The target was the DUF2247 domain-containing protein from [Clostridium] leptum.

Target sequence: MNNKLYSIKKLGFSIDWTLIEIGLYGKAFIKPQITKSEVIQYCYTLLEHKTTYEKTVVELICEKDNDANFKKLVSKLISYDKTVDIDICLRKWRAFILWNLLSHLTSDYMQNLLEINEFWAEMGFPENVDHIYPSSKNISIYFTSVNCNRIIKKNTHWLHNEIAQIMKLQ

Starting binder sequence: MERFFDDEGLSPEEILEAAEELYQEMVEALRRNLGNNPNWSEAYQRRLKRRLRRVFASMFLDVIRRR

Co-folded model of the target and the binder:
């Protein structure tokens, strides 16, 4: 995967500077996902067309080696944007991370199940998701190839619905 | 609701015991399935158990946090 901002855009998610700030520095349950180089590459694509706040975008490109100024400029770009719902931005990154995880699963069902459960643990074990956690009720059959296929299908279904909901709300 | 195991009326120590029991059941289930797959070396098995233990530690903490 070359630039995660392009991949997240391919899911249908609009990109705003709040989303980029979260991707750079992390927030809540989302760890940093992107680099300054990826943001600068995105900046060049913005400059291919007339863009708002073009001067600040150019300044950002020039400050790659100054972390404090880079962060300050990202904050400045956020202040120019319309107000966005931070929860939607966090949901975009969560959906992207799960999409990327599900896109790179292998034939090793034990590894797959562990990676999916590690993801949901990092997300705080949310309720009202289609994913099924290991529990006292299912442990005897949980780590099987058949159950792995079921769990992958449930996570895929949840993800498709989550993307659709985010698209409506963004 | 019952997320990972029945924690109703349990002390923190009893919750820890229940989480440990679930982990040991998972390890036993893993052992039975891994024994049937020659591609899963002993080093691989140790790595899986270590990762699995961290997931279950997170489950215990989640149960405590939500009480």
């Amino acid at each position: 995967m070359n630039n995660k901002l392009y991949s997240i855009k391919k899911l249908g998610f609009s990109i705003d500077w709040t989303l980029i700030e979260i991707g750079l520095y992390g927030k809540a349950f989302i760890k940093p996902q992107i680099t300054k180089s990826e943001v600068i590459q995105y900046c060049y694509t913005l400059l291919e067309h007339k863009t708002t706040y073009e001067k600040t975008v150019v300044e950002l490109i020039c400050e790659k080696d100054n972390d404090a100024n880079f962060k300050k400029l990202v904050s400045k770009l956020i202040s120019y944007d319309k107000t966005v719902d931070i929860d939607i931005c966090l949901r975009k990154w969560r959906a992207f991370i799960l999409w990327n995880l599900l896109s790179h699963l292998t034939s090793d069902y034990m590894q797959n199940l562990l990676e999916i459960n590690e993801f949901w643990a990092e997300m705080g074990f949310p309720e009202n998701v289609d994913h099924i956690y290991p529990s006292s009720k299912n442990i005897s059959i949980y780590f099987t190839s058949v159950n792995c296929n079921r769990i992958i299908k449930k996570n895929t279904h949840w993800l498709h619905n989550e993307i659709a909901q985010i698209m409506k709300l963004q | 609701m019952e997320r990972f195991f029945d924690d109703e009326g349990l002390s923190p120590e009893e919750i820890l015991e229940a989480a440990e029991e679930l982990y040991q059941e998972m390890v036993e289930a893993l052992r039975r399935n891994l024994g049937n797959n020659p591609n899963w070396s002993e080093a691989y098995q140790r790595r899986l158990k270590r990762r699995l233990r961290r997931v279950f530690a997170s489950m215990f903490l989640d149960v405590i946090r939500r009480r």

Every structure and binding outcome described here was computed, and none was measured.

The first mutant carried p.Leu34Tyr in the binder's first helix, where the leucine only grazed the target's Met110. Introducing this edit was predicted to leave affinity about unchanged, so the starting design remained the reference. The tyrosine hydrogen-bonded to the target's Asp108 and lay against Asp108, Tyr109 and Met110. However, the binder's Trp40 lost its own hydrogen bond to Asp108 and its contact with Tyr109 and Met110. One aromatic residue had apparently taken over another's job, with little net gain.

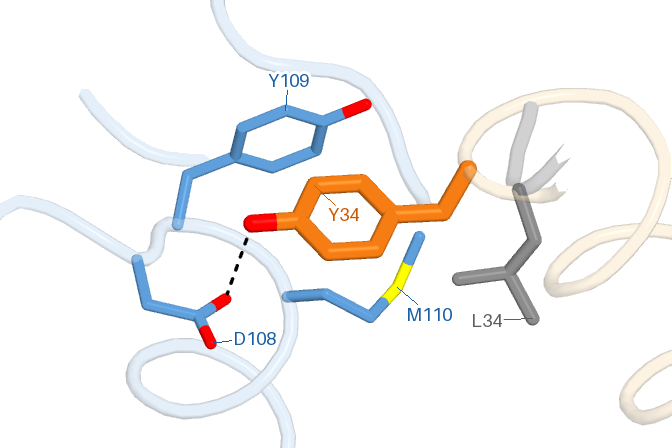
The p.Leu34Tyr edit beside the target's Asp108, Tyr109 and Met110, with the old side chain in gray, the new one in orange and target residues in blue. Here and below, any dashes link polar atoms that lie close in one sampled model; only those that persist from model to model count as bonds in the text.

The edit p.Leu22His replaced a first-helix leucine that rested on the target's Ser135 and Ile139. This mutant was predicted to be a far worse binder than the reference and was set aside. It could not be placed on the target with confidence. Histidine is flat and polar, and probably made a poor substitute for a flexible hydrocarbon side chain next to Ile139.

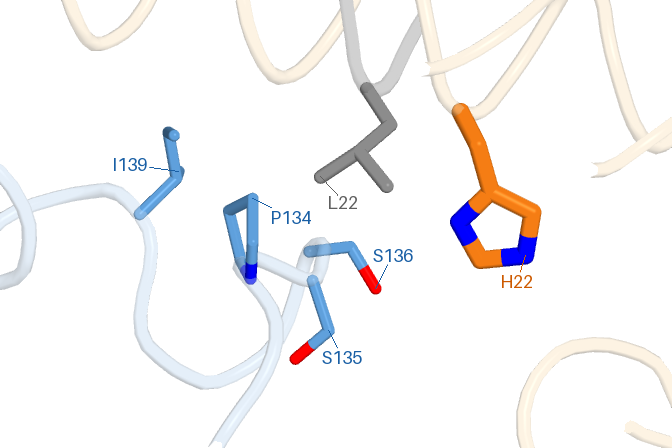
The p.Leu22His edit with the target's Pro134, Ser135, Ser136 and Ile139.

In the second helix, p.Leu52Val shortened a side chain that touched the target's Leu114 and Phe143. Carrying this edit, the binder formed a weaker predicted interaction than the reference, which stayed in place. Valine still met Leu114 but no longer reached Phe143. The binder's Met26 also shifted, leaving the target's Pro134 and Ile139 and picking up Met110. Leucine's extra length seemed necessary to span this hydrophobic patch.

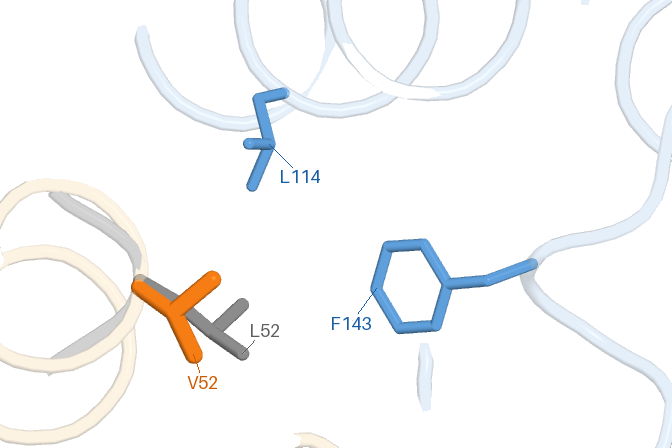
The p.Leu52Val edit with the target's Leu114 and Phe143.

With p.Leu22Ile, the leucine lying on the target's Ser135 and Ile139 was exchanged for its isomer. The result was a large predicted loss of affinity, and the edit was dropped. Isoleucine kept Ile139 but touched Ser136 in place of Ser135, while the binder's distant Trp40 lost its hydrogen bond to the target's Asp108. These modest changes hardly explained so large a loss. Isoleucine branches closer to the backbone than leucine, so the site may have been sensitive to shape as well as hydrophobicity.

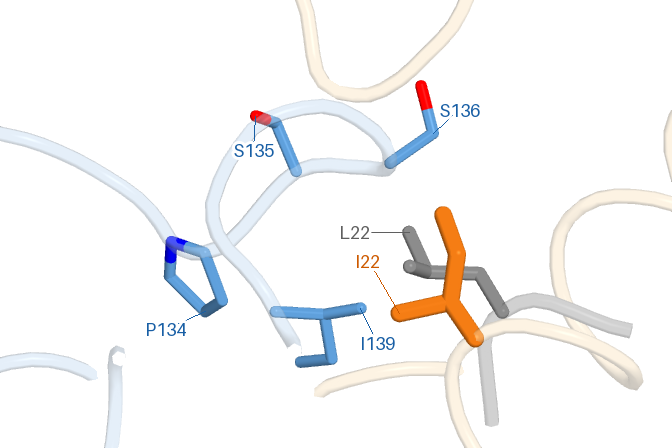
The p.Leu22Ile edit with the target's Pro134, Ser135, Ser136 and Ile139.

The next mutant combined p.Leu30Gly and p.Arg65His. The binder's Leu30, in the first helix, sat against the target's Met110, whereas Arg65, in the second, only brushed the target's Gly124. The pair likely made the binder much looser than the reference, and neither edit was kept. No reliable bound arrangement emerged. Glycine removes a hydrophobic side chain and tends to destabilize helices, making it the more obvious suspect, but the edits were not tested separately.

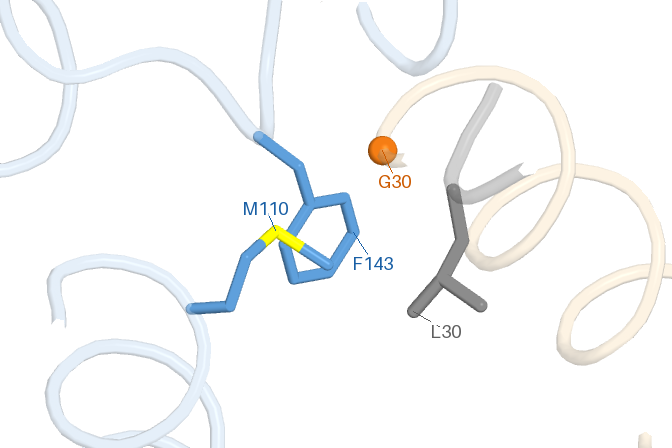
The p.Leu30Gly edit with the target's Met110 and Phe143.

Another pair was p.Asn33Pro and p.Leu48Tyr. Late in the binder's first helix, Asn33 hydrogen-bonded to the backbone of the target's Phe143, and in the second helix Leu48 touched the target's Met110 and Leu114. With both edits applied, binding was expected to strengthen, and this mutant became the reference. Proline gave up the hydrogen bond and settled against Met110. Tyrosine preserved the leucine's contacts and added a hydrogen bond to the Met110 backbone. The binder's Leu34 also closed on Met110, Leu30 reached the target's Phe143 and Leu22 met Ser136, although Trp40 left Tyr109. Fuller enclosure of the hydrophobic methionine may have helped, but neither edit could be credited alone.

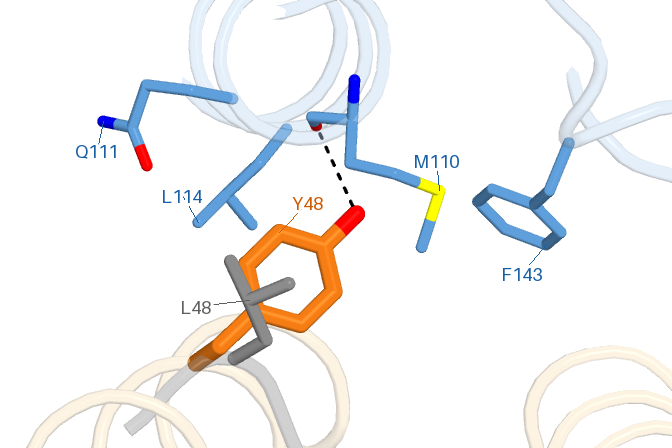
The p.Leu48Tyr edit with the target's Met110, Gln111, Leu114 and Phe143.

The edit p.Ala18Phe placed a large ring in the first helix, where alanine had made no consistent contact with the target. Introducing it sharply decreased predicted affinity, and it was discarded. The model gave no dependable picture of the complex. A small residue can matter by leaving room, and the ring may have crowded the binder's own fold or the nearby target loop around Ser136.

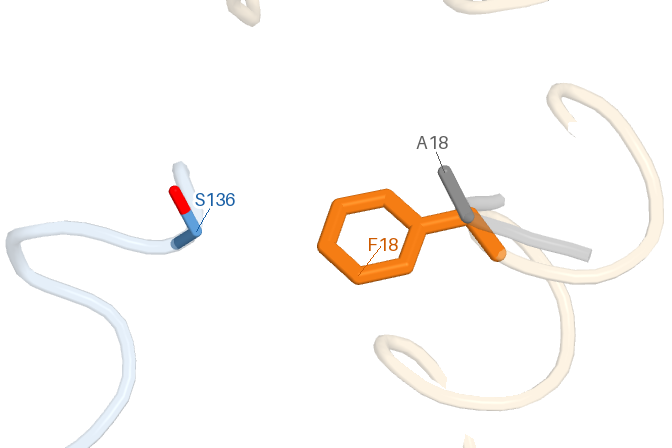
The p.Ala18Phe edit, overlaid on the reference's pose, with the target's Ser136.

One turn along that helix, p.Glu21Phe replaced a glutamate that also had no regular partner on the target. The mutant was predicted to bind much less well than the reference and was not retained. Its position on the target was uncertain, and interface contacts offered no explanation. Exchanging a charged, helix-friendly residue for a hydrophobic ring may have affected the binder itself.

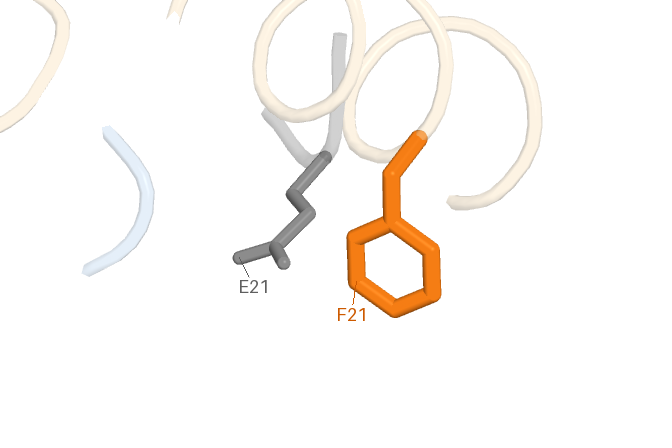
The p.Glu21Phe edit, with no target residue close enough to be drawn.

The edits p.Val55Lys and p.Phe56Trp changed neighbours in the second helix. The binder's Val55 lay against the target's Asn117 and Glu118, and Phe56 against Pro134. Carrying both, the binder formed a far weaker predicted interaction, so the reference stood. No trustworthy complex was obtained. Lysine might look like a natural partner for Glu118, but both replacements were larger than the originals, and either could have overfilled the interface.

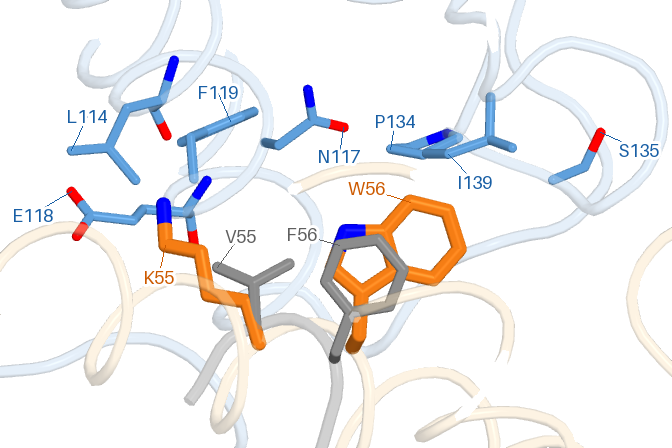
The p.Val55Lys and p.Phe56Trp edits, overlaid on the reference's pose, with target residues including Asn117, Glu118 and Pro134.

In the binder's N-terminal loop, p.Phe5Asn replaced a ring that made only glancing contact with the target's Ser136. This mutant showed a large predicted drop in affinity and was rejected. It had no well-defined binding mode. So marginal a contact could hardly account for that, and the ring may instead have helped hold the loop in shape.

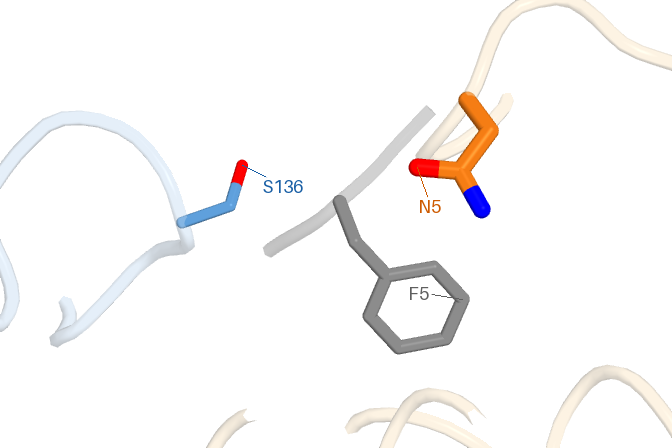
The p.Phe5Asn edit, overlaid on the reference's pose, with the target's Ser136.

The edit p.Leu22Ala trimmed the first-helix leucine, which in this reference touched the target's Ser135 and Ser136. It likely made the binder far looser and was not carried forward. The model could not settle on a placement, and the small methyl group presumably left a gap against the target loop. With polar, differently branched and smaller replacements all faring badly, leucine's particular size and shape seemed to matter.

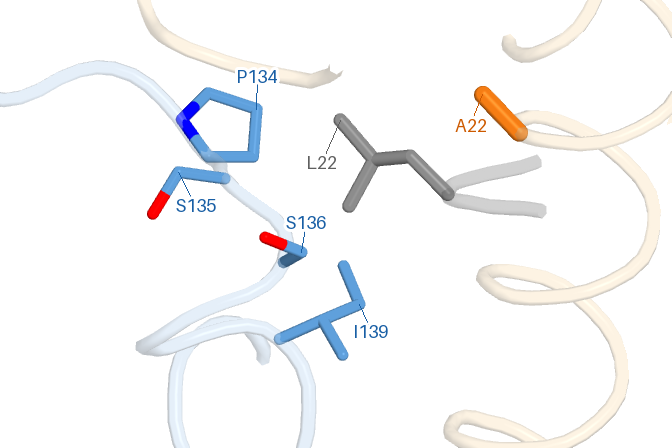
The p.Leu22Ala edit with the target's Pro134, Ser135, Ser136 and Ile139.

Back in the N-terminal loop, p.Phe4Met replaced a residue whose ring lay against the target's Phe125 and Tyr133 and whose backbone hydrogen-bonded to that of Ser136. With this edit, binding was expected to weaken greatly, and the phenylalanine was retained. The mutant yielded no convincing complex. Methionine is hydrophobic but flexible, and probably could not reproduce the fit of a rigid ring among the target's aromatics.

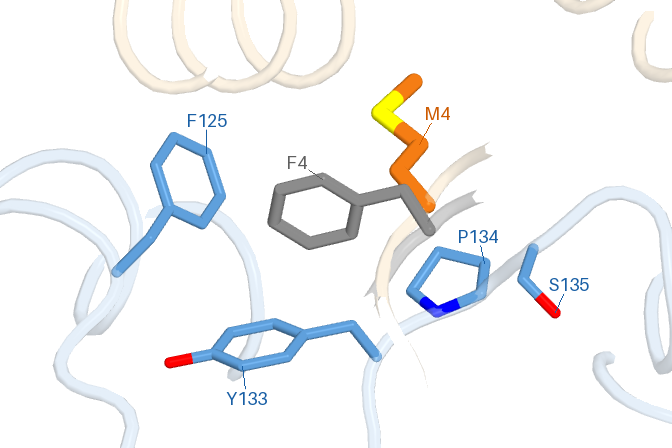
The p.Phe4Met edit with the target's Phe125, Tyr133, Pro134 and Ser135.

The edit p.Leu34Phe altered a first-helix leucine that by now rested on the target's Met110. Introducing it increased predicted affinity, and the mutant became the reference. Phenylalanine kept the Met110 contact. The binder's Trp40 regained the target's Tyr109 and Met1 touched Glu127, while Phe56 left Pro134. Aromatic rings pair well with methionine, and this one, lacking tyrosine's hydroxyl, may have covered Met110 without displacing Trp40. The earlier tyrosine had been tried before positions 33 and 48 changed, however, so the comparison was imperfect.

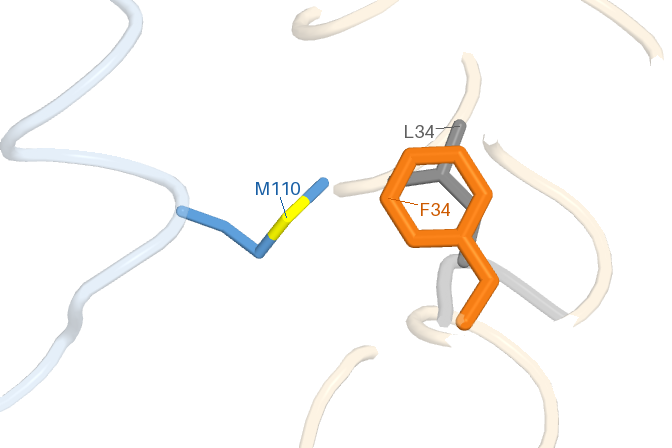
The p.Leu34Phe edit with the target's Met110.

The following mutant joined p.Asp6Asn with p.Tyr48Ile. The binder's Asp6, in the N-terminal loop, had no lasting target contact, while Tyr48 touched the target's Met110 and Leu114 and hydrogen-bonded to the Met110 backbone. This mutant was predicted to be a better binder than the reference and took its place. Asn6 likewise stayed clear of the target, and Ile48 touched only Met110. Along the first helix, Leu22 gained contact with the target's Ile139, Ala29 with Ser140 and Leu30 with Met110, while the binder's Glu2 lost its salt bridge to the target's Lys137. A smaller residue at 48 may have let that helix sit closer, though removing the charge at 6 could also have contributed. The tyrosine's hydrogen bond was evidently dispensable.

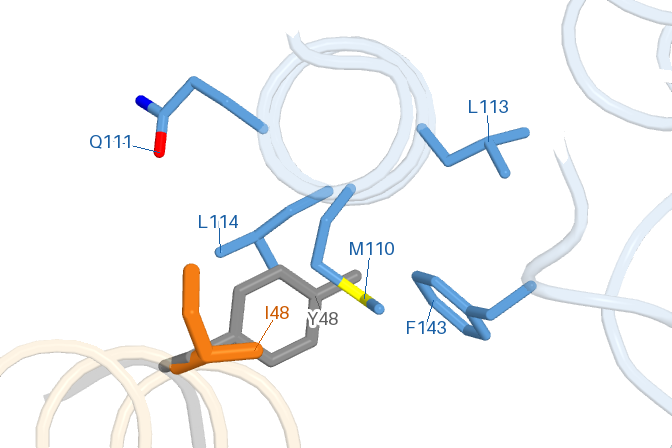
The p.Tyr48Ile edit with the target's Met110, Gln111, Leu113, Leu114 and Phe143.

Next, p.Leu22Ala was paired with p.Arg51His. The binder's Leu22 touched the target's Ser135, Ser136 and Ile139. Arg51, in the second helix, hydrogen-bonded to the target's Gln111, lay along Leu114 and formed a salt bridge with Glu118. Carrying these edits, the binder formed a much weaker predicted interaction than the reference, and both were dropped. No bound structure could be assigned confidently. Histidine lacks arginine's reach and dependable charge, but p.Leu22Ala had already been very damaging alone, so the cost of p.Arg51His remained unknown.

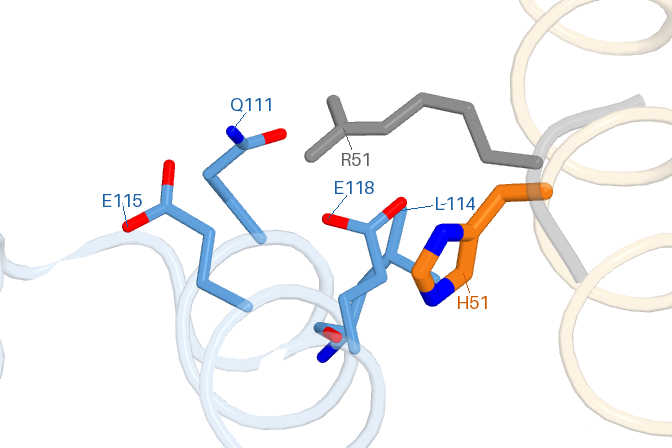
The p.Arg51His edit, overlaid on the reference's pose, with the target's Gln111, Leu114, Glu115 and Glu118.

The edits p.Glu25Ile and p.Met59Phe changed one residue in each helix. The binder's Glu25 leaned on the target's Ile139, and Met59 on Phe125 and Pro134. The outcome was a steep predicted fall in affinity, leaving the reference as it was. How this mutant would sit on the target was unresolved. Both replacements were hydrophobic, like their prospective partners, but also less flexible than the originals, and either might have fitted poorly.

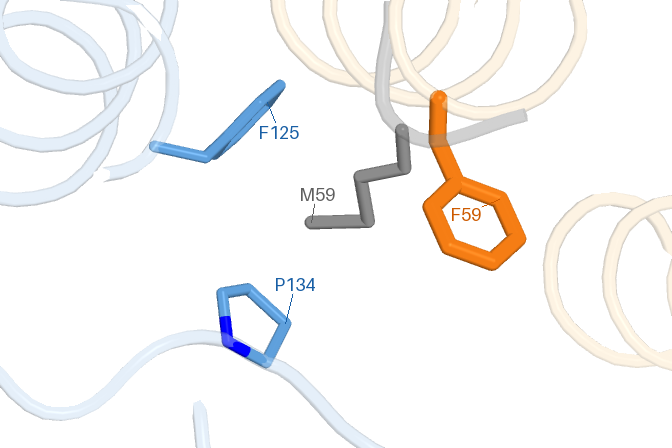
The p.Met59Phe edit, overlaid on the reference's pose, with the target's Phe125 and Pro134.

The edit p.Glu2Asn replaced an N-terminal loop residue that now hydrogen-bonded to the target's Ser136. It likely made the binder neither tighter nor looser, and the reference was kept. Asparagine found no steady partner. The binder's Arg3 lost its salt bridge with the target's Glu127 but gained a hydrogen bond to the Pro126 backbone, while Met26 picked up the target's Pro134 and Ile48 reached Leu114. The gains and losses may have roughly cancelled.

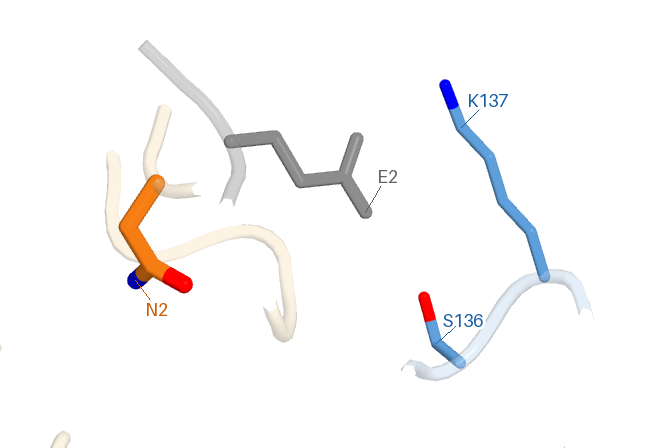
The p.Glu2Asn edit with the target's Ser136 and Lys137.

The best design overall carried p.Asp6Asn, p.Asn33Pro, p.Leu34Phe and p.Leu48Ile, the last reached by way of tyrosine. Its interface was modelled with confidence, and it was predicted to bind far better than the starting design.

Final binder sequence: MERFFNDEGLSPEEILEAAEELYQEMVEALRRPFGNNPNWSEAYQRRIKRRLRRVFASMFLDVIRRR

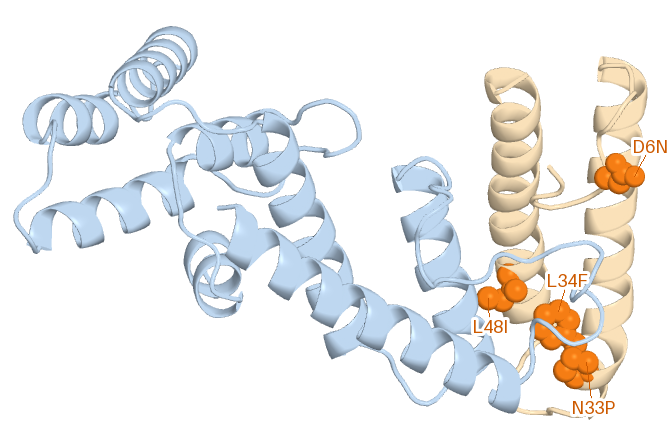
The whole final complex, with the target in pale blue, the binder in pale orange and side chains that differ from the start as orange spheres.

For this target, the predictions favored close-fitting hydrophobic side chains. The binder's position 4 called for an aromatic ring against the target's Phe125 and Tyr133, position 22 for leucine against Ser135, Ser136 and Ile139, and position 52 for a side chain long enough to span Leu114 and Phe143. The target's Met110 was best served by a cluster of the binder's Leu30, Pro33, Phe34, Trp40 and Ile48, with only phenylalanine at 34 shown to help on its own. Polar contacts accompanied this core in the best model: the binder's Arg3 and Arg66 paired with the target's Glu127, Arg51 with Glu118 and Tyr44 with Asp108, though none was tested alone.

The predictions argued against shortening the binder's Leu22 or Leu52, substituting even isoleucine at 22, removing the rings at 4 or 5, and adding phenylalanine at 18 or 21. Glycine at 30, larger residues at 55 and 56, and stiffer ones at 25 and 59 were disfavored too, but only as parts of paired edits. Throughout, the fit of the whole interface appeared to count for more than any single added hydrogen bond.